User: An arginine, flanked in the binder's starting model by two acidic side chains, stands out on this target, an HPt domain-containing protein from Desulfovibrionaceae.

The target sequence is MDTQAAMERLGIDPAGYAPILAVSAREIDKRLELCRAALADGNLADLALHAHTLKSTTSTIGAMKSAQYARSLEHAADAGKIDEAASHLRDLEKELRAVVCSIQAAQREITTTQPAGPTPRS

The starting 87-residue minibinder is MSEINRRAEEKLMRNLIRAKNREDAEIIASALKLLFAEEIYRNYGISYEEYKSRKKAENAEDDDVDEFLKKIDKLLDKFEKKIKKLQ

A model of the two together, with the target as the first chain:
């Protein structure tokens, strides 16, 4: 995940980027659950919709490998290829767990680089 | 609504207007949608999709919520029209 490139592409600073990261982590968790439910129900239209949202969300935060898996999931769902979609969803889930960890690390880094100046040593 | 989110929204809207290709415009619009979703969640404790479902099932007499979401809907519609014009 390349957060610096993502911020540059959006044209925002770390302070404006931090809430986008926080929302993205929650949106990823929610959309993964929606994908699982749609696949279990055989609702490939919904699965494609949720995969499309995950592709956009992951692209926005610079998680481009995840965006590729989300695109593959969307295409498989659109094509009615349930077994391929299930396989892509498992791959996407693994990648997105890593992305959520990276979001938490990036949020800690943004927070620590913007404190009120360091306390002097006494 | 925090001042930080407002500044980010303004910058993103300017960059969306100036975007020269559809891919960049879609990514910037996605970031705006995420910020709007966060604002709805912070103010009302629900997702944007849940809000729209409840509004249709309930009488739309909640004036404060309706005015805020009407503004968001107008902005999103404007951005969709902009994106459709890009190649």
């Amino acid at each position: 995940m390349d957060t610096q490139a993502a911020m540059e592409r959006l044209g925002i600073d770390p302070a404006g980027y931090a809430p986008i990261l926080a929302v993205s982590a929650r949106e990823i968790d929610k959309r993964l659950e929606l994908c699982r439910a749609a696949l279990a129900d055989g609702n490939l239209a919904d699965l494609a919709l949720h995969a499309h949202t995950l592709k956009s969300t992951t692209s926005t935060i610079g998680a481009m490998k995840s965006a590729q898996y989300a695109r593959s999931l969307e295409h498989a769902a659109d094509a009615g290829k349930i077994d391929e979609a299930a396989s892509h969803l498992r791959d996407l889930e693994k990648e997105l767990r890593a992305v959520v960890c990276s979001i938490q690390a990036a949020q800690r880094e943004i927070t620590t680089t913007q404190p009120a100046g360091p306390t002097p040593r006494s | 609504m925090s001042e930080i989110n407002r500044r980010a929204e303004e910058k993103l809207m300017r960059n969306l207007i100036r975007a020269k290709n559809r891919e960049d415009a879609e990514i910037i619009a996605s970031a705006l949608k995420l910020l709007f979703a966060e604002e709805i969640y912070r103010n009302y404790g629900i997702s944007y999709e849940e809000y729209k479902s409840r509004k249709k099932a309930e009488n739309a007499e909640d004036d404060d919520v309706d005015e805020f979401l009407k503004k968001i809907d107008k902005l999103l519609d404007k951005f969709e029209k902009k994106i459709k014009k890009l190649q």

How does it sit?

Advisor: That residue is target Arg9. The binder's first two helices cover it and a largely nonpolar surface that includes target Leu10, Ile12, Pro19, Ile20 and Val23. All structures and binding effects here are computed estimates that experiments would have to confirm.

User: Each variant mutates the working design, meaning the best binder so far. Does alanine 31 to arginine, with leucine 35 to phenylalanine, weaken binding?

Advisor: Yes, drastically, by prediction. Binder Ala31 rests against target Leu10, and binder Leu35 against target Pro19 and Ile20. The variant has no reliable placement. Both replacements are larger and one is charged, so crowding of this nonpolar patch is plausible.

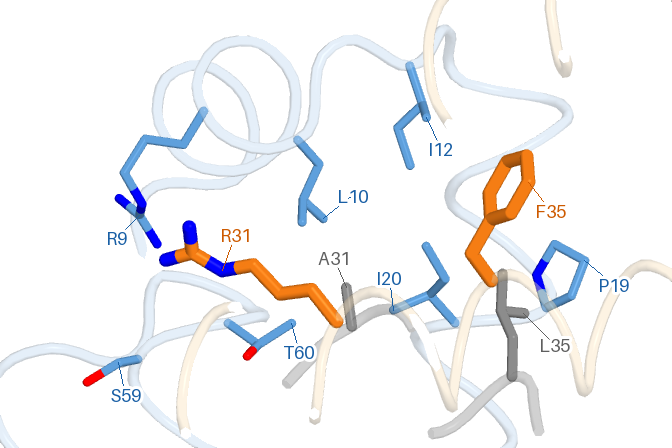
Alanine 31 to arginine and leucine 35 to phenylalanine near target Leu10, Pro19 and Ile20, with old side chains gray, new ones orange and target residues blue. Dashes in these pictures mark polar contacts in a single prediction; the text counts only contacts that most of the models share.

User: Could isoleucine 4 to threonine, with lysine 11 to methionine, weaken the interaction?

Advisor: Unlikely; it should stay similar. On binder helix 1, Thr4 only grazes target Ala15, which isoleucine covered, while Met11 takes over the contact with target Ile12. Lysine's carbon chain probably matters more there than its charge. The working design stays.

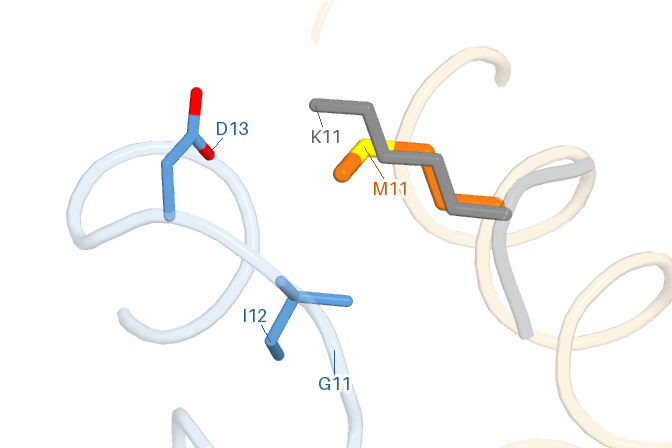
Lysine 11 to methionine beside target Gly11, Ile12 and Asp13.

User: Is leucine 12 to isoleucine, with leucine 34 to proline, worth pursuing for binding?

Advisor: No, it is predicted to bind worse. Binder Leu12 lies against target Leu10 and Ile12, and binder Leu34 against target Val23 and Glu27. The variant cannot be placed with confidence. Proline may disrupt helix 2, though isoleucine's different branching could contribute.

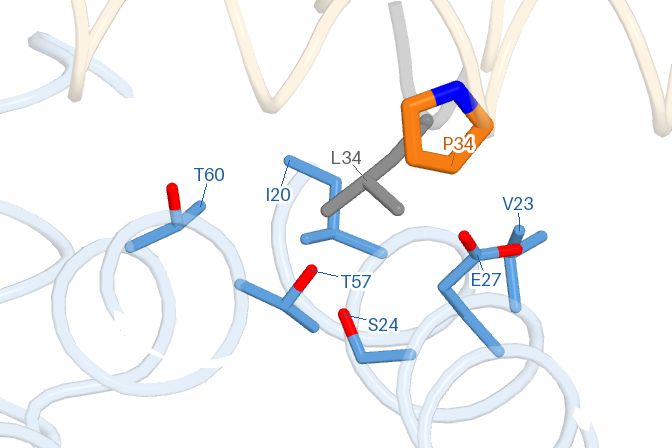
Leucine 34 to proline near target Ile20, Val23, Glu27 and Thr57.

User: Does arginine 14 to glutamate, with aspartate 77 to glutamate, weaken binding?

Advisor: No, predicted binding looks unaffected. These binder positions, on helices 1 and 4, make no lasting target contact before or after, which may explain why even a charge reversal is tolerated. Binder Ile4 leaves target Ala15 without evident cost. Neither mutation is kept.

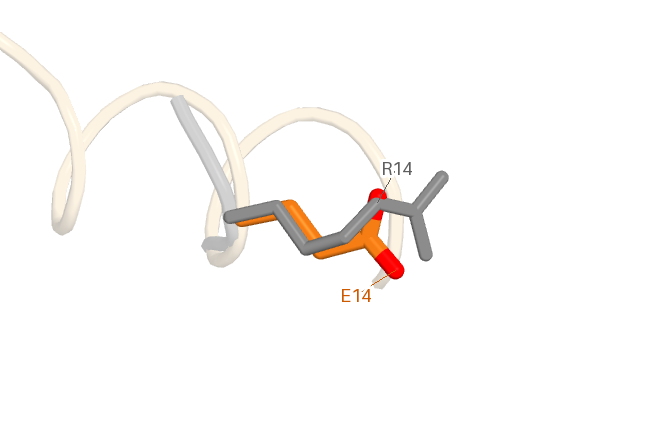
Arginine 14 to glutamate, with no target residue close enough to show.

User: Could isoleucine 4 to leucine, with glutamate 38 to tryptophan, weaken the interaction?

Advisor: Unlikely; it is expected to stay about level. Binder Leu4 still meets target Ala15. On helix 2, Trp38 gives up glutamate's salt bridge to target Arg26, but keeps target Val23 and adds Pro19. The ring's nonpolar surface may offset the lost charge pair. The working design is unchanged.

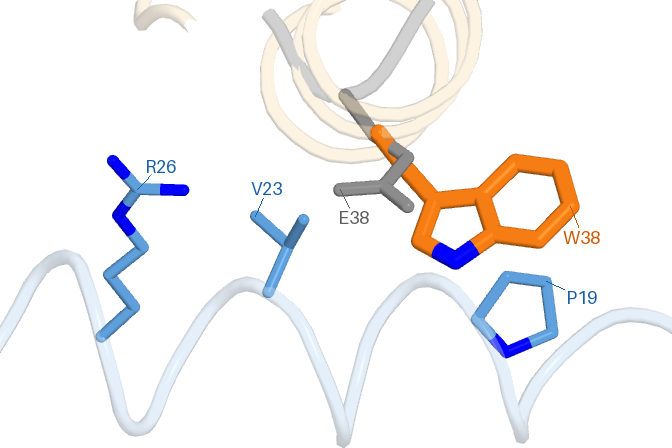
Glutamate 38 to tryptophan beside target Pro19, Val23 and Arg26.

User: Is aspartate 24 to tryptophan, with leucine 35 to tyrosine, worth pursuing?

Advisor: No, modelled binding is far worse, with no dependable docked structure. Binder Asp24 can no longer form its salt bridge with target Arg9, and an aromatic ring again replaces the leucine facing target Pro19 and Ile20. Lost charge pairing or excess bulk could be responsible.

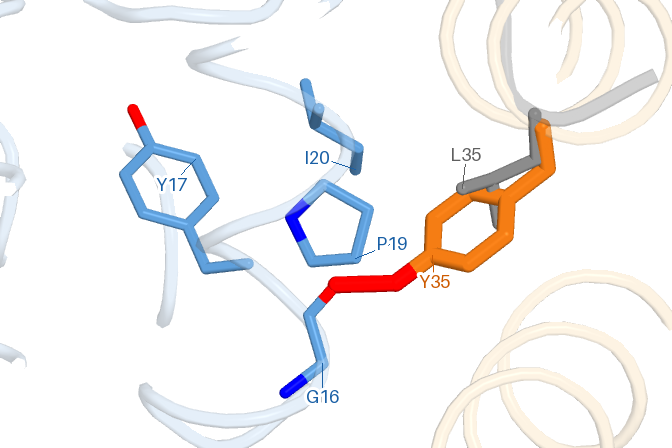
Leucine 35 to tyrosine near target Gly16, Pro19 and Ile20.

User: Does lysine 11 to serine, with isoleucine 28 to methionine, weaken binding?

Advisor: No, computed binding is about the same. Binder Ser11 merely brushes target Gly11 and Ile12, so lysine's fuller contact seems dispensable. Binder Met28 skims target Arg9 and Leu10, as isoleucine did. The backbone hydrogen bond between binder Ile27 and target Thr60 also disappears. Neither mutation carries forward.

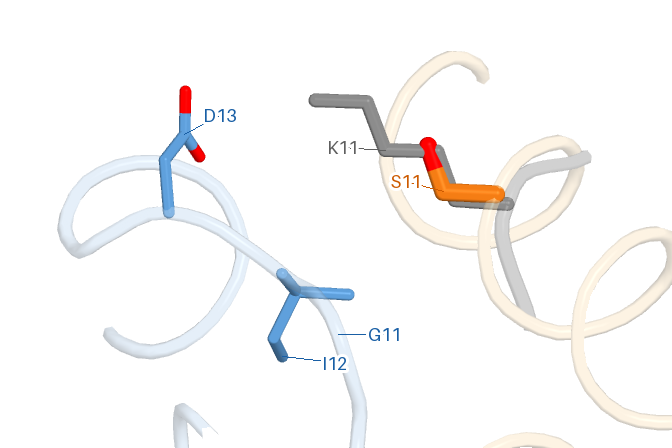
Lysine 11 to serine beside target Gly11 and Ile12.

User: Could glutamate 26 to leucine, with serine 30 to glycine, weaken the interaction?

Advisor: Unlikely; it should strengthen it greatly, and this becomes the working design. Binder position 26 makes no steady target contact either way. Binder Ser30 touched target Ser56 and hydrogen-bonded to Thr60, whereas glycine hardly reaches them. Meanwhile, binder Leu34 gains target Ile20 and Thr57, and binder Glu38 gains target Pro19. Removing the serine side chain may let helix 2 settle closer, and leucine may support the helix, but their contributions cannot be separated.

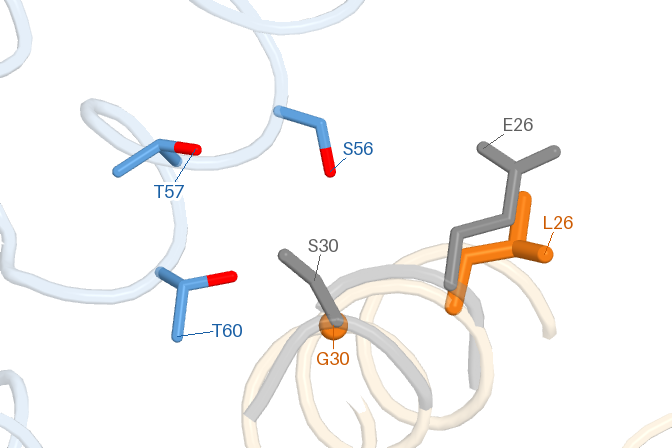
Serine 30 to glycine and glutamate 26 to leucine, with target Ser56, Thr57 and Thr60.

User: Is leucine 12 to isoleucine, with glutamate 38 to isoleucine, worth pursuing?

Advisor: No, predicted binding falls sharply, and the complex becomes uncertain. Binder Leu12 had contacted target Leu10 and Ile12, and binder Glu38 target Pro19 and Val23. Isoleucine branches next to the backbone, which may fit either spot poorly. Both variants with it at position 12 lose a clear placement, casting suspicion on that mutation.

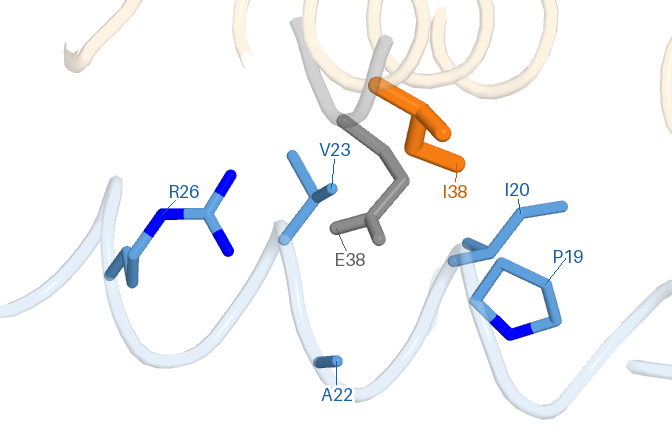
Glutamate 38 to isoleucine near target Pro19, Val23 and Arg26.

User: Does glutamate 23 to glutamine, with tyrosine 41 to glutamate, weaken binding?

Advisor: Yes, it is predicted to. Neutral binder Gln23 loses the salt bridge to target Arg9. Binder Tyr41 lay against target Arg26; glutamate instead pairs with target Lys30 but sits near the like-charged target Glu27. The new pair apparently cannot repay the losses and repulsion.

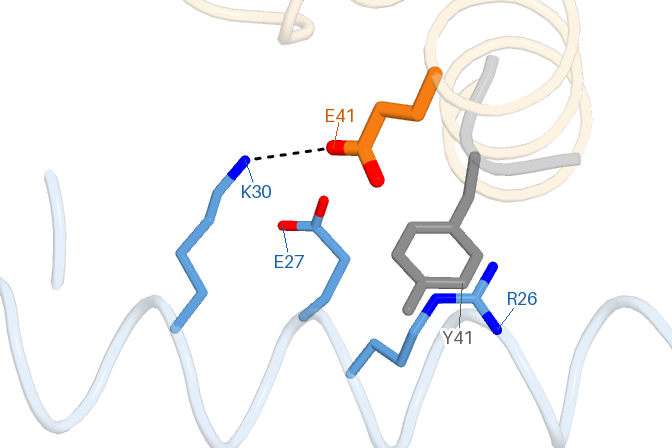
Tyrosine 41 to glutamate among target Arg26, Glu27 and Lys30.

User: Could methionine 1 to isoleucine, with isoleucine 28 to phenylalanine, weaken the interaction?

Advisor: Yes, it likely does, going by the model. Binder position 1 stays clear of the target. Binder Phe28 touches target Leu10, as isoleucine does in the working design, but binder Ile27 loses its hydrogen bond to target Thr60, and binder Leu34 leaves target Ile20 and Thr57. The rigid ring may shift helix 2 more than flexible methionine did.

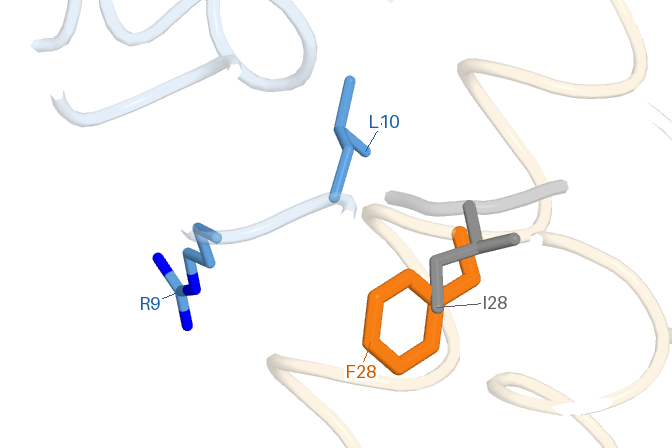
Isoleucine 28 to phenylalanine beside target Arg9 and Leu10.

User: Is glutamate 23 to isoleucine, with alanine 31 to leucine, worth pursuing?

Advisor: No, it is expected to bind much worse, and no convincing complex emerges. Binder position 23 loses the charge that pairs with target Arg9, while position 31 grows where it faces target Leu10. With arginine also faring badly at 31, space may be the limit, though neither mutation appears alone.

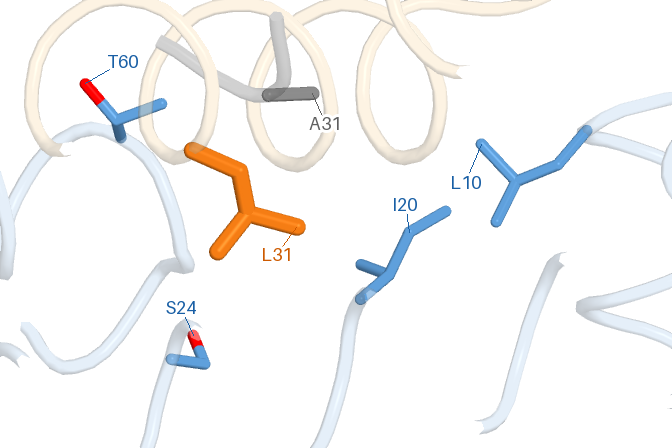
Alanine 31 to leucine near target Leu10, Ile20, Ser24 and Thr60.

User: Does isoleucine 27 to leucine, with leucine 34 to alanine, weaken binding?

Advisor: Yes, by a large predicted margin. Binder Leu27 keeps target Arg9 and the Thr60 hydrogen bond, and adds contact with target Leu10 and Ser59. However, binder Leu34 spanned target Ile20, Val23, Ser24, Thr57 and Thr60, and alanine reaches only Ile20. Emptying that space is the likelier cause.

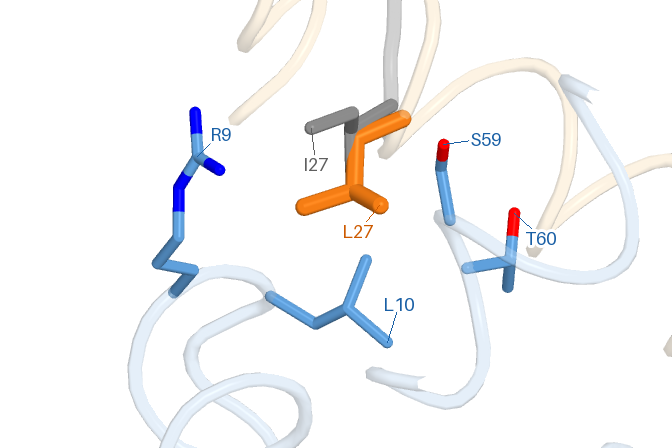
Isoleucine 27 to leucine among target Arg9, Leu10, Ser59 and Thr60.

User: Could aspartate 24 to threonine, with glutamate 38 to aspartate, weaken the interaction?

Advisor: Yes, the prediction is much weaker binding. Binder Thr24 scarcely meets target Arg9, and neighboring Glu23 loses its salt bridge to that arginine too. The shorter binder Asp38 pairs with target Arg26 and keeps Val23, but misses Pro19. The interface seems to loosen at both ends.

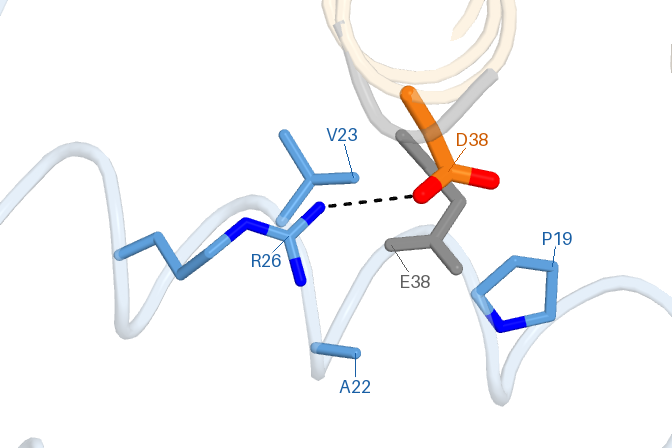
Glutamate 38 to aspartate near target Pro19, Val23 and Arg26.

User: Is asparagine 5 to isoleucine, with glutamate 49 to aspartate, worth pursuing?

Advisor: Yes, it is predicted to bind better, and both mutations join the working design. Binder Ile5 meets target Pro19 as asparagine did, with a nonpolar side chain that plausibly suits the ring better. On helix 3, Asp49 keeps the salt bridge to target Arg31 but sheds glutamate's additional packing. Binder Leu34 also loses target Ile20, so the contacts do not fully explain the gain.

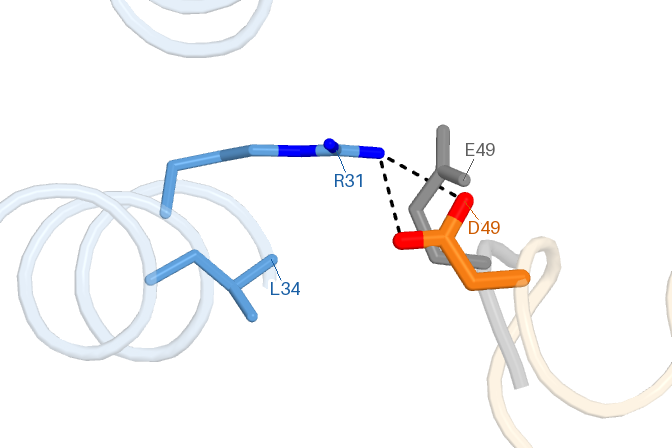
Glutamate 49 to aspartate beside target Arg31 and Leu34.

User: Does isoleucine 27 to phenylalanine, with glutamate 38 to aspartate, weaken binding?

Advisor: Yes, severely, in the prediction. Binder Phe27 spreads across target Ala6, Arg9, Leu10 and Thr60, but its backbone hydrogen bond to Thr60 is gone. Binder Asp38 again retains target Val23 and Arg26 while missing Pro19. The ring may displace the helix, or aspartate may be too short; broader contact is no guarantee of better fit.

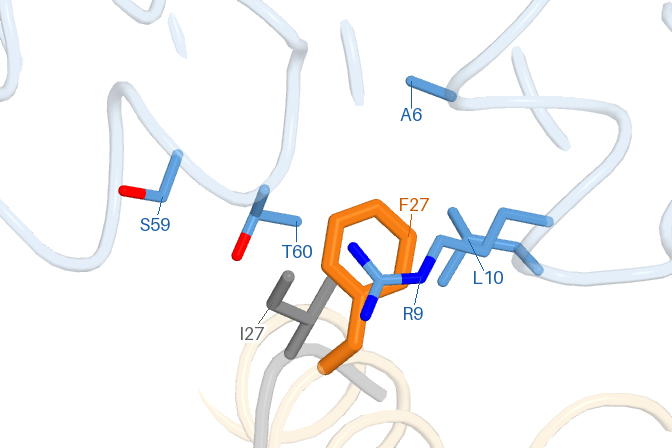
Isoleucine 27 to phenylalanine among target Ala6, Arg9, Leu10 and Thr60.

User: Could alanine 8 to valine, with glycine 30 to aspartate, weaken the interaction?

Advisor: Yes, it is expected to weaken it greatly. Binder Val8 still faces target Gly16, and binder Asp30 hydrogen-bonds to target Ser56, which glycine only skirted. Yet binder Ile5 and Leu35 both lose target Pro19. Added bulk at either close approach may prop the helices away.

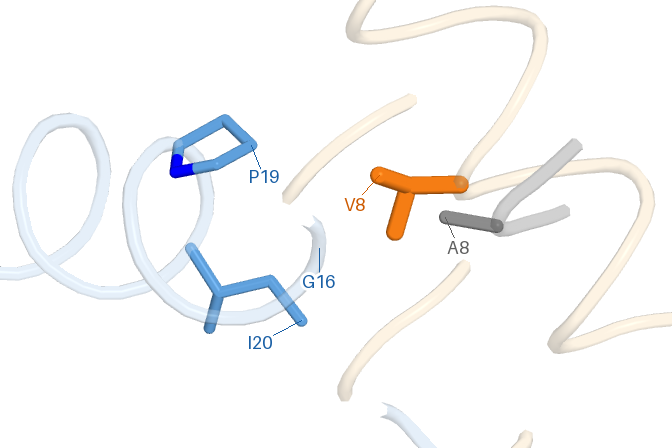
Alanine 8 to valine near target Gly16, Pro19 and Ile20.

User: Which design is best overall?

Advisor: The one combining asparagine 5 to isoleucine, glutamate 26 to leucine, serine 30 to glycine and glutamate 49 to aspartate. It is predicted to bind far better than the start, with a confidently modelled interface.

Its sequence is MSEIIRRAEEKLMRNLIRAKNREDALIIAGALKLLFAEEIYRNYGISYDEYKSRKKAENAEDDDVDEFLKKIDKLLDKFEKKIKKLQ

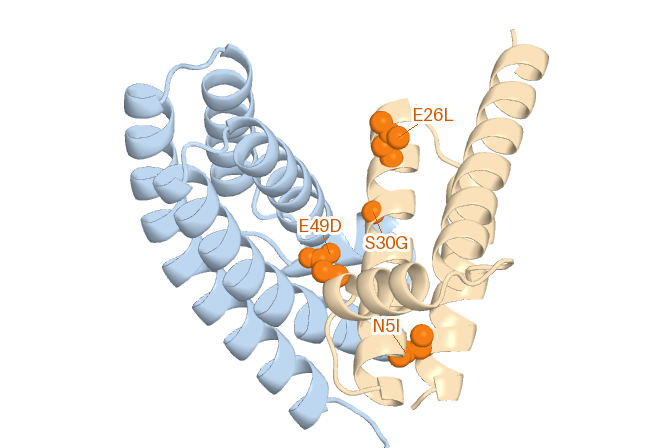
The whole final complex, with the target pale blue, the binder pale orange and side chains that differ from the start as orange spheres.

User: What does this target want from a binder?

Advisor: The predictions favor a close-fitting nonpolar center with charge pairs around it, although paired mutations leave individual roles inferred. Binder Leu12, Leu34 and Leu35 cover the target's nonpolar surface from Leu10 to Val23, and binder Ile5 adds contact at target Pro19. Small residues suit binder positions 8, 30 and 31, which face target Gly16, Ser56 and Leu10 respectively.

Acids at binder positions 23 and 24 pair with target Arg9, beside binder Ile27 and its backbone bond to target Thr60. Binder Tyr41 leans on target Arg26, and binder Asp49 pairs with target Arg31. Position 38 appears to need reach, supplied by glutamate or tryptophan, while positions 4, 11, 14 and 77 look tolerant.

The predictions argue against enlarging the small residues, placing aromatic rings at 27, 28 or 35, using isoleucine at 12, putting alanine or proline at 34, or removing the acids beside target Arg9.